Interface mutations in a nanobody designed against a probable chorismate pyruvate-lyase

A helical aspartate, ringed by hydrogen bonds from one nanobody loop, was the most distinctive residue of the site on the target, a probable chorismate pyruvate-lyase from Idiomarinaceae. Binding was never measured, and all structures and outcomes described here were computed.

Target sequence: MSVQFLSTEPCHWQHASDVHLKPLVSDWLLDEKSLTAKLSALPGTFAVELIGQAVASPFANERAEFPQQTHFIIREVLLKLDEQPFVFARSVFPISAADHKNLNLGELGTQSLGQSLFNQSDLKRSTFEVTQLPLDHGISRINRYYYQQNEAIWGRRSLFNTQGQNVLVSEFFLSPVPIY

Starting nanobody sequence: EVQLVESGGGLVQPGGSLRLSCAASRFEFELYWMYWVRQAPGKGLEWVSEISFLGGNTKYPDSVKGRFTISRDNAKNTLYLQMNSLRPEDTAVYYCAAKYYDAKSSSTDRGFDYRGQGTLVTVSS

This is the structural model for those sequences.
């Protein structure tokens, strides 16, 4: 019955302004435009693989972004080109956002969450937080499984607001992304 | 110990209306998508309507769209189905049902986590 998410432990996030990022890394991590659009512009066929989307409890440092909410949906996906994962994405949002008439995030399936958000004319996005994952993190195992690489994986996190709803999105850039 | 109790069924003439209710208890009603399903004599179970957590999204098959309206009142733990312009082919036992929200486990093969005992609707001259 229950979905098994790949994120089993929280990440340590720092404000992007507090971290030195090489220009190529900064170009990817701090790009405010749609990541779906950016990936779709690369060679290959873009697709979303749904790992899971379900009612679940966020980590404490995710829940802290939602001080007045009690019930959440967690969504985890792989963003792929030609069946190779480039990005692991985790989204946290309240059931009110999942059920919102104009957002309809509860019915995304394999549609891009990012595309749905960027279609909204009132979309706002927080400044980025960034992290480098420890090598033993569950998300780092995706990179080892697909690419046999032991690189520290960069991640970013930001809070979207649209239609009075907040959506927390974390994105982790795997080895094929040209920042490694 | 979960309870879903339907009411409001009965005999009605073609063109008439009925309102079904489903009283839910002993689970977190607001965390479930809710459904009406029906079973006509000699037929399998047919999906009739679907409503999301807070009523933001509703769905209907073409056979009832425009005639039936699903709604929910989470403060009262109650699901409703307003049925208008009833036809003889709407004759069935109507069940209230609940399904755990899970995009990977929402297969039609799994069925519902909870289903009531049903209420009979007969549409006949």
């Amino acid at each position: 019955m229950s979905v098994q998410f790949l994120s089993t432990e929280p990440c340590h996030w720092q404000h992007a302004s507090d971290v030195h990022l090489k220009p190529l890394v900064s170009d990817w991590l701090l790009d405010e435009k749609s990541l779906t659009a950016k990936l779709s512009a690369l060679p290959g066929t873009f697709a979303v693989e749904l790992i899971g989307q379900a009612v679940a409890s966020p980590f404490a440092n995710e829940r802290a972004e939602f001080p007045q909410q009690t019930h959440f949906i967690i969504r985890e996906v792989l963003l792929k080109l030609d069946e190779q994962p480039f990005v692991f994405a985790r989204s946290v949002f309240p059931i009110s956002a999942a059920d919102h008439k104009n957002l309809n995030l509860g019915e995304l399936g394999t549609q891009s969450l990012g595309q749905s958000l960027f279609n909204q004319s009132d979309l706002k996005r927080s400044t980025f937080e960034v992290t480098q994952l420890p090598l033993d993190h569950g998300i780092s195992r995706i990179n080892r499984y697909y690419y046999q690489q032991n690189e520290a994986i960069w991640g970013r996190r930001s809070l979207f607001n649209t239609q009075g709803q907040n959506v927390l999105v974390s994105e982790f850039f795997l080895s094929p992304v040209p920042i490694y | 110990e979960v309870q879903l109790v339907e009411s409001g069924g009965g005999l009605v003439q073609p063109g008439g209306s009925l309102r079904l209710s489903c009283a839910a208890s002993r689970f977190e009603f607001e965390l479930y998508w809710m459904y009406w399903v029906r079973q006509a004599p000699g037929k399998g179970l047919e999906w009739v309507s679907e409503i999301s957590f807070l009523g933001g999204n509703t769905k209907y098959p073409d056979s009832v769209k425009g005639r039936f309206t699903i709604s929910r009142d989470n403060a009262k733990n109650t699901l409703y189905l307003q049925m208008n312009s009833l036809r003889p082919e709407d004759t069935a036992v109507y069940y209230c049902a609940a399904k755990y929200y899970d995009a990977k486990s929402s297969s039609t093969d799994r069925g519902f986590d909870y289903r009531g005992q049903g209420t009979l609707v007969t549409v006949s001259s």

Residues were numbered sequentially along each chain, without an antibody numbering scheme. In the starting complex, the binder's CDR2 surrounded that aspartate, target Asp99, while CDR1 met target His71 and Glu107, and CDR3 lay along the target strand containing Gln53 to Val55. Each design was made from and compared with the baseline, the best design up to that point.

Design 1, Glu28Gly in CDR1, was predicted to be harmless but brought no gain and was not kept. Binder Glu28 had only grazed target His71, and glycine made no lasting contact, so there was probably little to lose at this peripheral position.

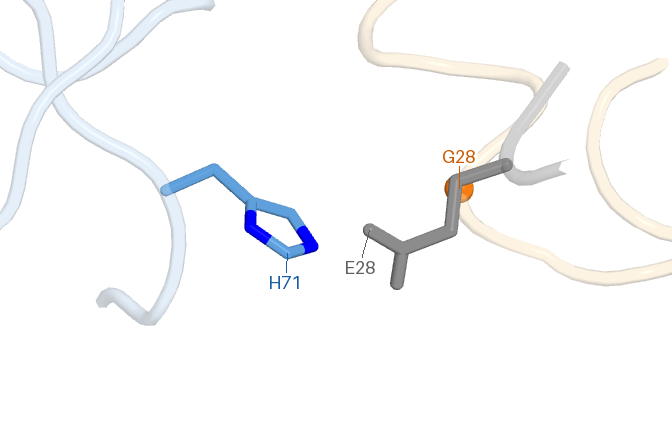
Glu28Gly is shown beside target His71, with the old side chain in gray, the new one in orange and target residues in blue. Each close-up shows one of several predicted models, with close polar atoms joined by dashes; only those that persist from model to model count as bonds in the text.

Design 2, Asp102Tyr in CDR3, scored above the baseline and replaced it. The aspartate had skimmed target Met1, Ser2, Val3 and Gln53, whereas tyrosine rested against Val3 and Ala54. Binder Ser105 also gained a main-chain hydrogen bond with target Leu50. An aromatic ring plausibly suited these small nonpolar residues better than a carboxylate, which is costly to remove from water.

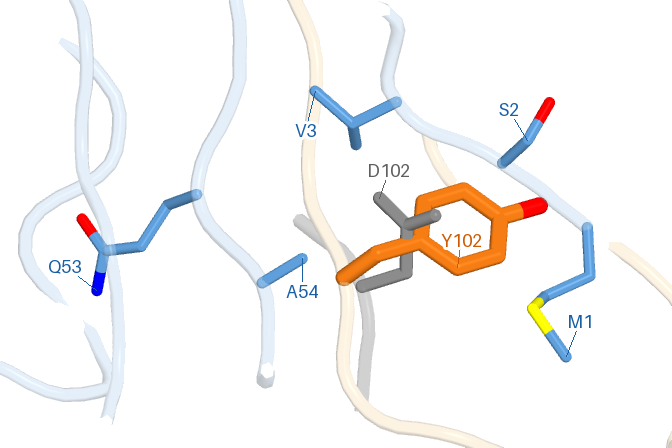
Asp102Tyr is shown with target Met1, Ser2, Val3, Gln53 and Ala54.

In design 3, the CDR3 mutation Ser105Phe was predicted to be harmful and was dropped. Serine had paired its backbone with that of target Leu50, but the mutant could not be placed reliably on the target. That bond needed no particular side chain, so the bulk of the ring may have been the difficulty.

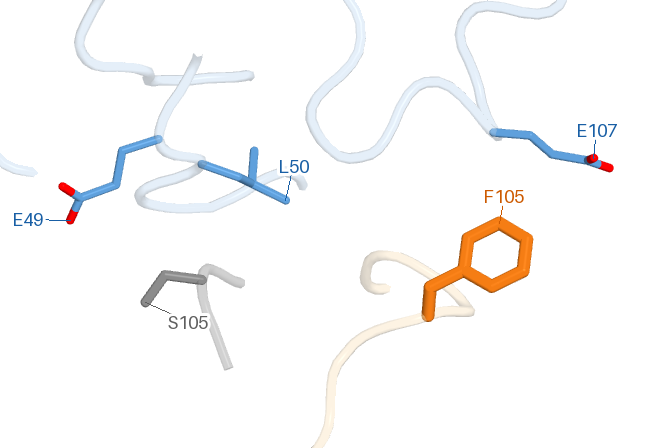
Ser105Phe is overlaid on the earlier design's pose, near target Glu49, Leu50 and Glu107.

Design 4 carried Tyr102Thr and scored below the baseline, so tyrosine stayed. The binder's position became uncertain. A short, branched threonine presumably could not cover target Val3 and Ala54 as the ring had, in keeping with the poorer result for the similarly short aspartate.

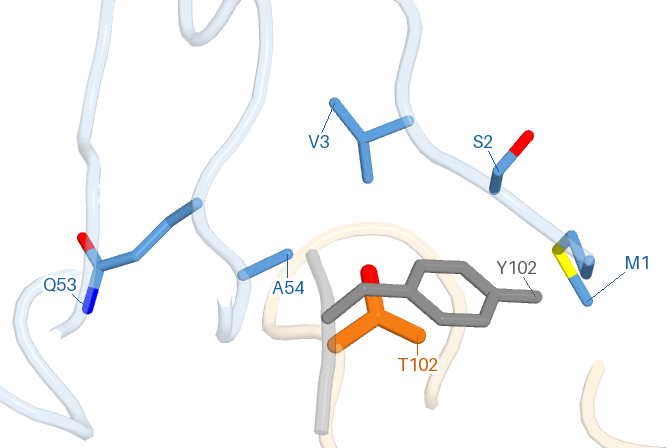
Tyr102Thr is shown among target Met1, Ser2, Val3, Gln53 and Ala54.

Design 5 combined Trp33Ser in CDR1 with Phe53Trp in CDR2, a pair that was predicted to be harmful and was discarded. Binder Trp33 had leaned on target Glu107, and binder Phe53 had occupied a hydrophobic patch formed by target Val55, Ile73 and Ile95. No dependable complex emerged for the mutant. Either lost packing at position 33 or crowding at position 53 could have been responsible.

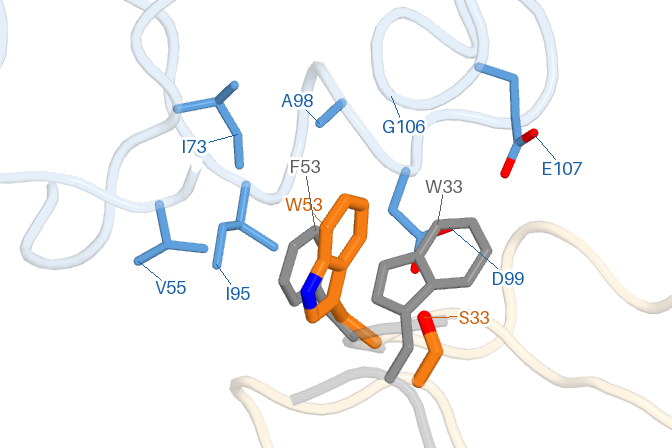
Trp33Ser and Phe53Trp are shown with target residues including Val55, Ile73, Ile95 and Glu107.

With Glu30Asn in CDR1, design 6 scored below the baseline and was set aside. The glutamate had both packed against and hydrogen-bonded to target His71, whereas asparagine only brushed His71 and Ile95. The shorter, neutral side chain apparently lacked the reach or the charge to engage the imidazole ring.

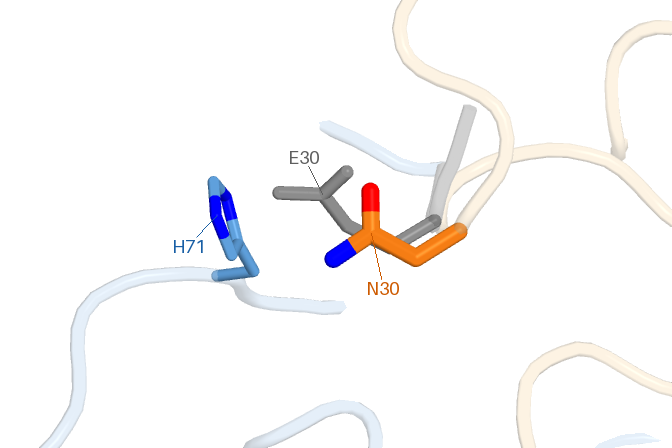
Glu30Asn is shown next to target His71.

Design 7, Tyr101Phe in CDR3, scored far below the baseline, which was retained. Binder Tyr101 had nestled among target Gln53, Ala54, Val55, Ile73 and Gly106, forming hydrogen bonds to Gln53 and the backbone of Gly106. With phenylalanine, the binder had no well-defined placement. Because only the hydroxyl was removed, the result suggested that this pocket required a polar anchor as well as an aromatic ring.

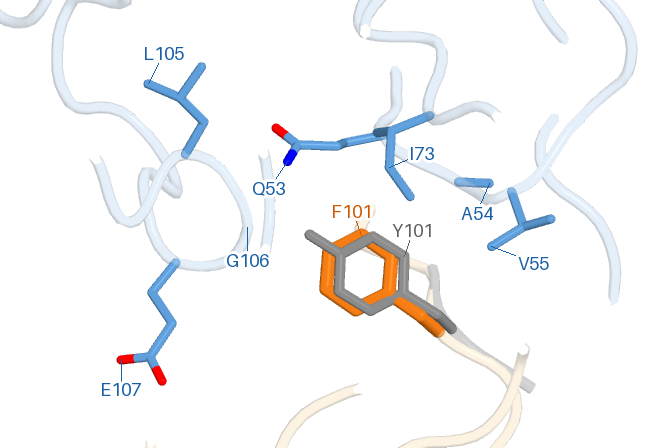
Tyr101Phe is shown with target residues including Gln53, Ala54, Val55, Ile73 and Gly106.

The neighboring mutation Tyr100Leu, in design 8, scored about level with the baseline and was not adopted. Tyrosine had contacted target Met1 and Val55 and hydrogen-bonded to the Val55 backbone. Leucine kept only the packing against Val55, while binder Asn57 gained a hydrogen bond to target Asp99. The hydroxyl at position 100 thus appeared much more dispensable than the one at position 101.

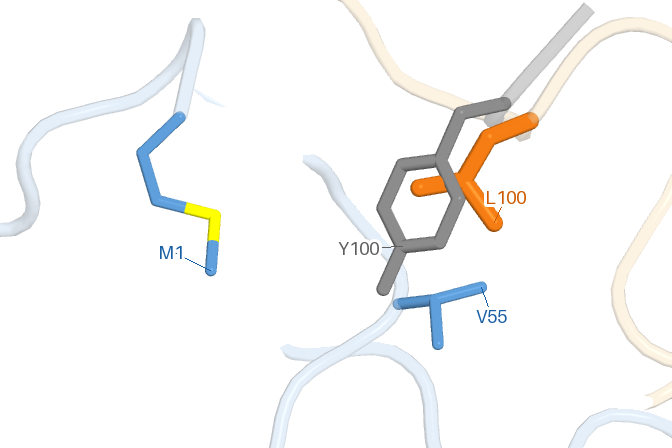
Tyr100Leu is shown with target Met1 and Val55.

Design 9 paired Phe53Leu with Tyr102Phe and was predicted to be very harmful, so neither mutation was kept. In the baseline, binder Phe53 had covered target Val55, Ile73 and Ile95, and binder Tyr102 had covered Val3 and Ala54. The mutant gave no trustworthy arrangement for comparison. Both replacements preserved nonpolar surface, so the old contacts did not explain the size of the loss or identify its source.

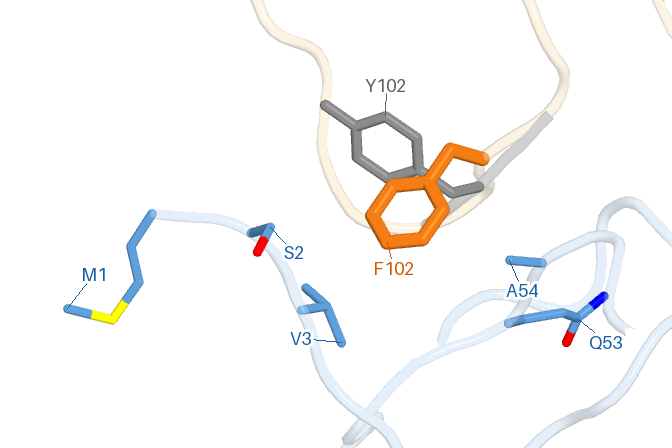
Tyr102Phe, one mutation of the pair, is shown with target Met1, Ser2, Val3, Gln53 and Ala54.

The CDR2 mutations Gly55Ser and Asn57Ser made up design 10, which scored far below the baseline and was rejected. The backbone of binder Gly55 had hydrogen-bonded to target Asp99, while binder Asn57 had lain loosely against target Asp99, Asn104 and Glu107. The mutant complex could not be modeled with confidence. Glycine permits backbone angles that serine disfavors, so the turn around Asp99 may have been distorted, although neither mutation was tested alone.

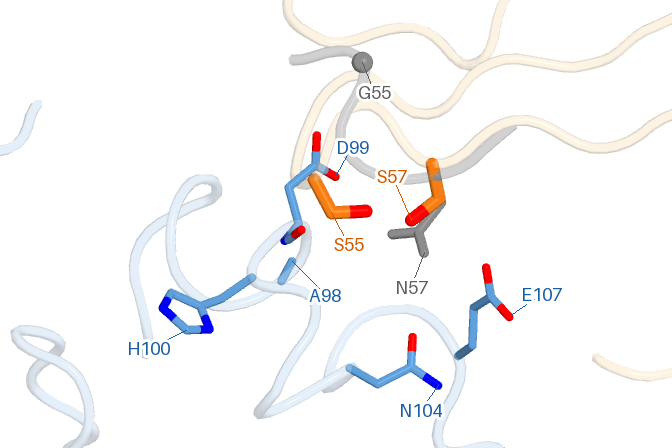
Gly55Ser and Asn57Ser are overlaid on the earlier design's pose, with target Ala98, Asp99, His100, Asn104 and Glu107.

Design 11, Trp33Tyr in CDR1, was predicted to be helpful and became the baseline. Where tryptophan had simply pressed against target Glu107, tyrosine formed a hydrogen bond to it. The phenol probably offered the carboxylate a better-placed donor while keeping an aromatic ring at the interface.

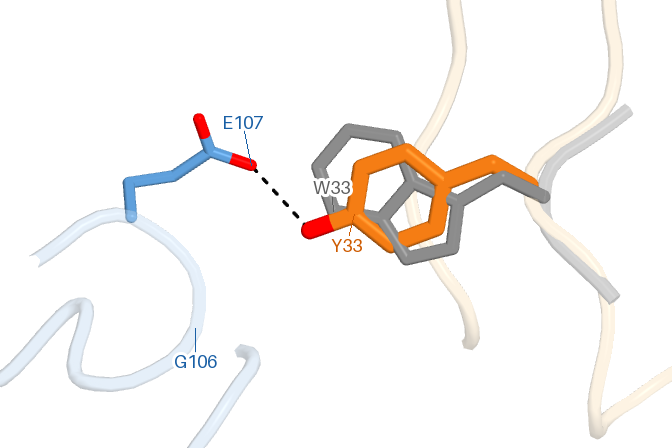
Trp33Tyr is shown with target Gly106 and Glu107.

Design 12 introduced Leu31Glu, also in CDR1, scored above the baseline and was carried forward. Glutamate preserved the leucine's packing against target Val55 and His71 and added a hydrogen bond to His71. Its methylene groups seemed to supply enough nonpolar contact while its tip engaged the histidine. A close approach of like charges, between binder Glu50 and target Glu107, was also absent from this model and may have mattered.

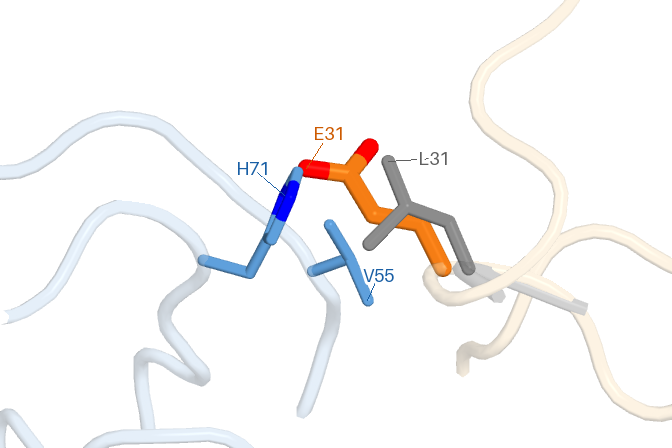
Leu31Glu is shown with target Val55 and His71.

In design 13, Lys104Tyr and Ser105Leu in CDR3 were together predicted to be harmful and were not retained. Binder Lys104 had hydrogen-bonded to the backbone of target Ser2, and binder Ser105 to that of target Leu50. Neither replacement held a persistent contact, so the added hydrophobic surface apparently found no partner. The result agreed with that for Ser105Phe, although position 104 could also have contributed.

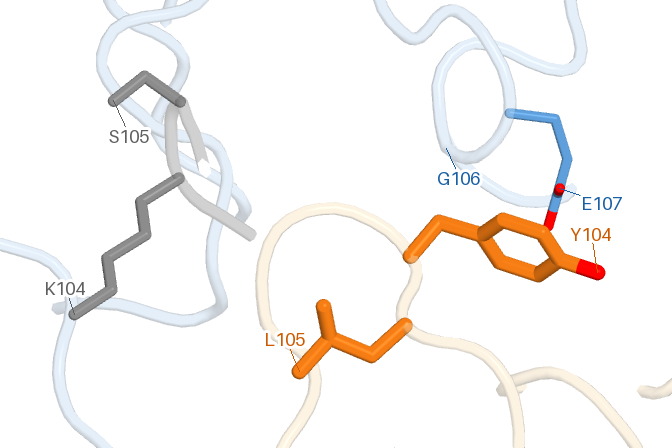
Lys104Tyr and Ser105Leu are shown near target Gly106 and Glu107, with the earlier binder overlaid on the new pose.

Design 14, Phe53Leu with Tyr100Glu, was predicted to be harmless, with no gain to displace the baseline. Binder Phe53 had contacted target Val55, Ile73, Ile95 and Ala98, of which leucine reached only Ile95. Binder Glu100 gave up the tyrosine's contacts with target Met1 and Val55 and merely grazed Ser2. Elsewhere, binder Glu31 lost its hydrogen bond to His71, binder Tyr101 lost its packing against Val55, and binder Glu50 again approached target Glu107. These changes did not explain the level outcome, but leucine was evidently tolerated at position 53 in this background.

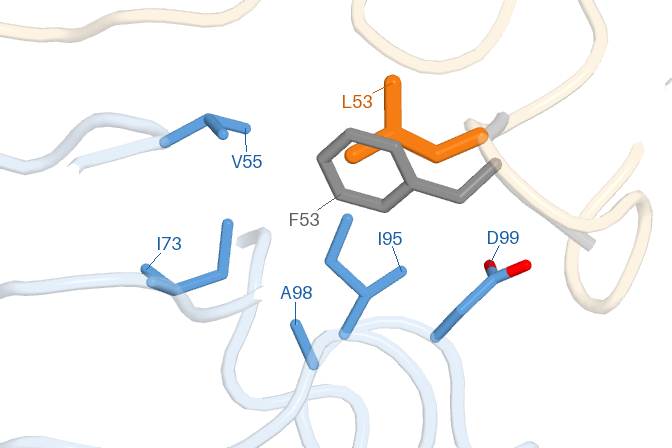
Phe53Leu, one mutation of the pair, is shown with target Val55, Ile73, Ile95, Ala98 and Asp99.

Design 15 joined Tyr100Glu to Lys104Gly and scored above the baseline, so both were adopted. Glutamate again surrendered the tyrosine's packing and its hydrogen bond to target Val55, only skimming Met1 and Ser2, and glycine lost the lysine's bond to Ser2. Binder Ala103 now packed against target Leu50, whereas binder Tyr102 left target Ala54 and binder Ser105 lost its backbone bond to Leu50. The contacts alone did not account for the gain. Glycine may have let CDR3 settle differently, but its effect was not isolated.

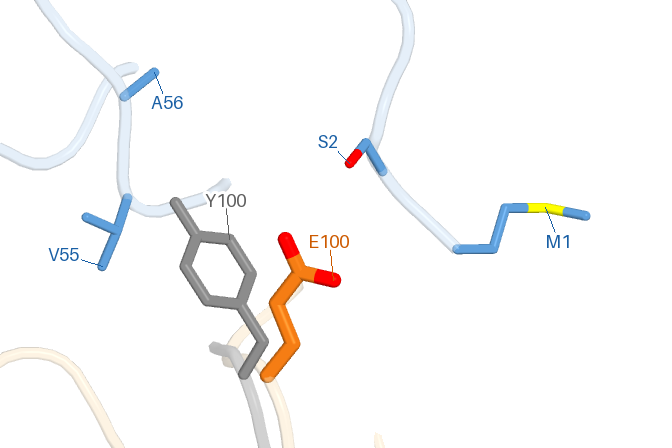
Tyr100Glu, one mutation of the pair, is shown with target Met1, Ser2, Val55 and Ala56.

Design 16, Glu100Trp, scored below the baseline, and glutamate was kept. Tryptophan packed against target Val55, whereas glutamate had hardly engaged the target. The backbone bond between binder Ser105 and target Leu50 returned, but binder Ala103 lost its packing against Leu50. The large ring may have shifted the loop away from a more favorable arrangement, outweighing the contact it added.

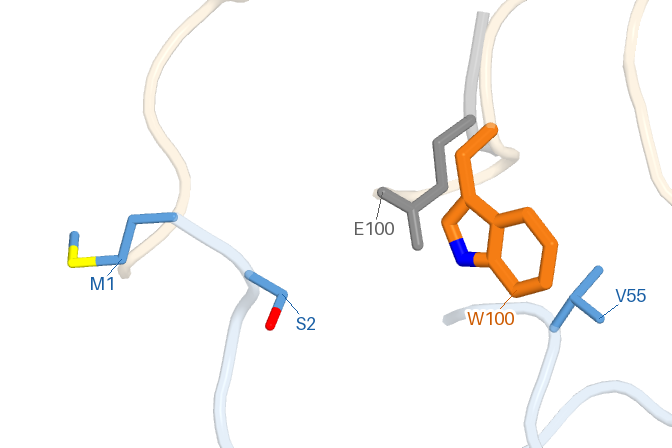
Glu100Trp is shown with target Met1, Ser2 and Val55.

Design 15 was the best overall. It scored far above the starting nanobody, had a confidently predicted interface, and carried Leu31Glu, Trp33Tyr, Tyr100Glu, Asp102Tyr and Lys104Gly.

Final nanobody sequence: EVQLVESGGGLVQPGGSLRLSCAASRFEFEEYYMYWVRQAPGKGLEWVSEISFLGGNTKYPDSVKGRFTISRDNAKNTLYLQMNSLRPEDTAVYYCAAKEYYAGSSSTDRGFDYRGQGTLVTVSS

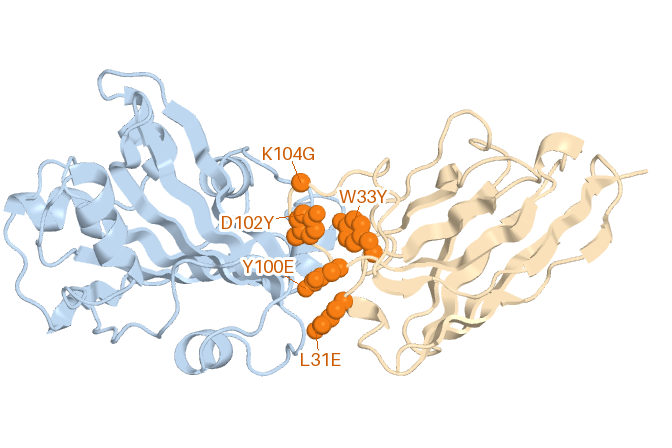
The whole final complex is shown with the target in pale blue, the binder in pale orange and side chains that differ from the start as orange spheres.

Taken together, the predictions favored a binder anchored at two places. One was Tyr101, with its ring against the target's Gln53 to Val55 strand and Ile73, and its hydroxyl available for hydrogen bonding. The other was the CDR2 turn, where Ser52, Asn57 and the backbone of Leu54, Gly55 and Gly56 surrounded target Asp99. Binder Phe53 covered the hydrophobic patch around target Ile95, although leucine was tolerated there in one combination. Polar partners were preferred around this core, namely glutamates at binder positions 30 and 31 for target His71, and tyrosine at position 33 for target Glu107. Binder Lys59 also formed a salt bridge with Glu107 and binder Glu50 lay close to that like charge in the final model, but neither was varied.

In the rest of CDR3, the predictions favored tyrosine over aspartate or threonine at position 102, even though it held no steady contact in the final complex. They also favored Glu100 together with Gly104, with Ala103 lying against the target strand. They argued against removing the Tyr101 hydroxyl, replacing Gly55 and Asn57 together with serines, combining Phe53Leu with Tyr102Phe or Trp33Ser with Phe53Trp, shortening Glu30 to asparagine, and placing tryptophan at position 100 or a bulky hydrophobic side chain at position 105.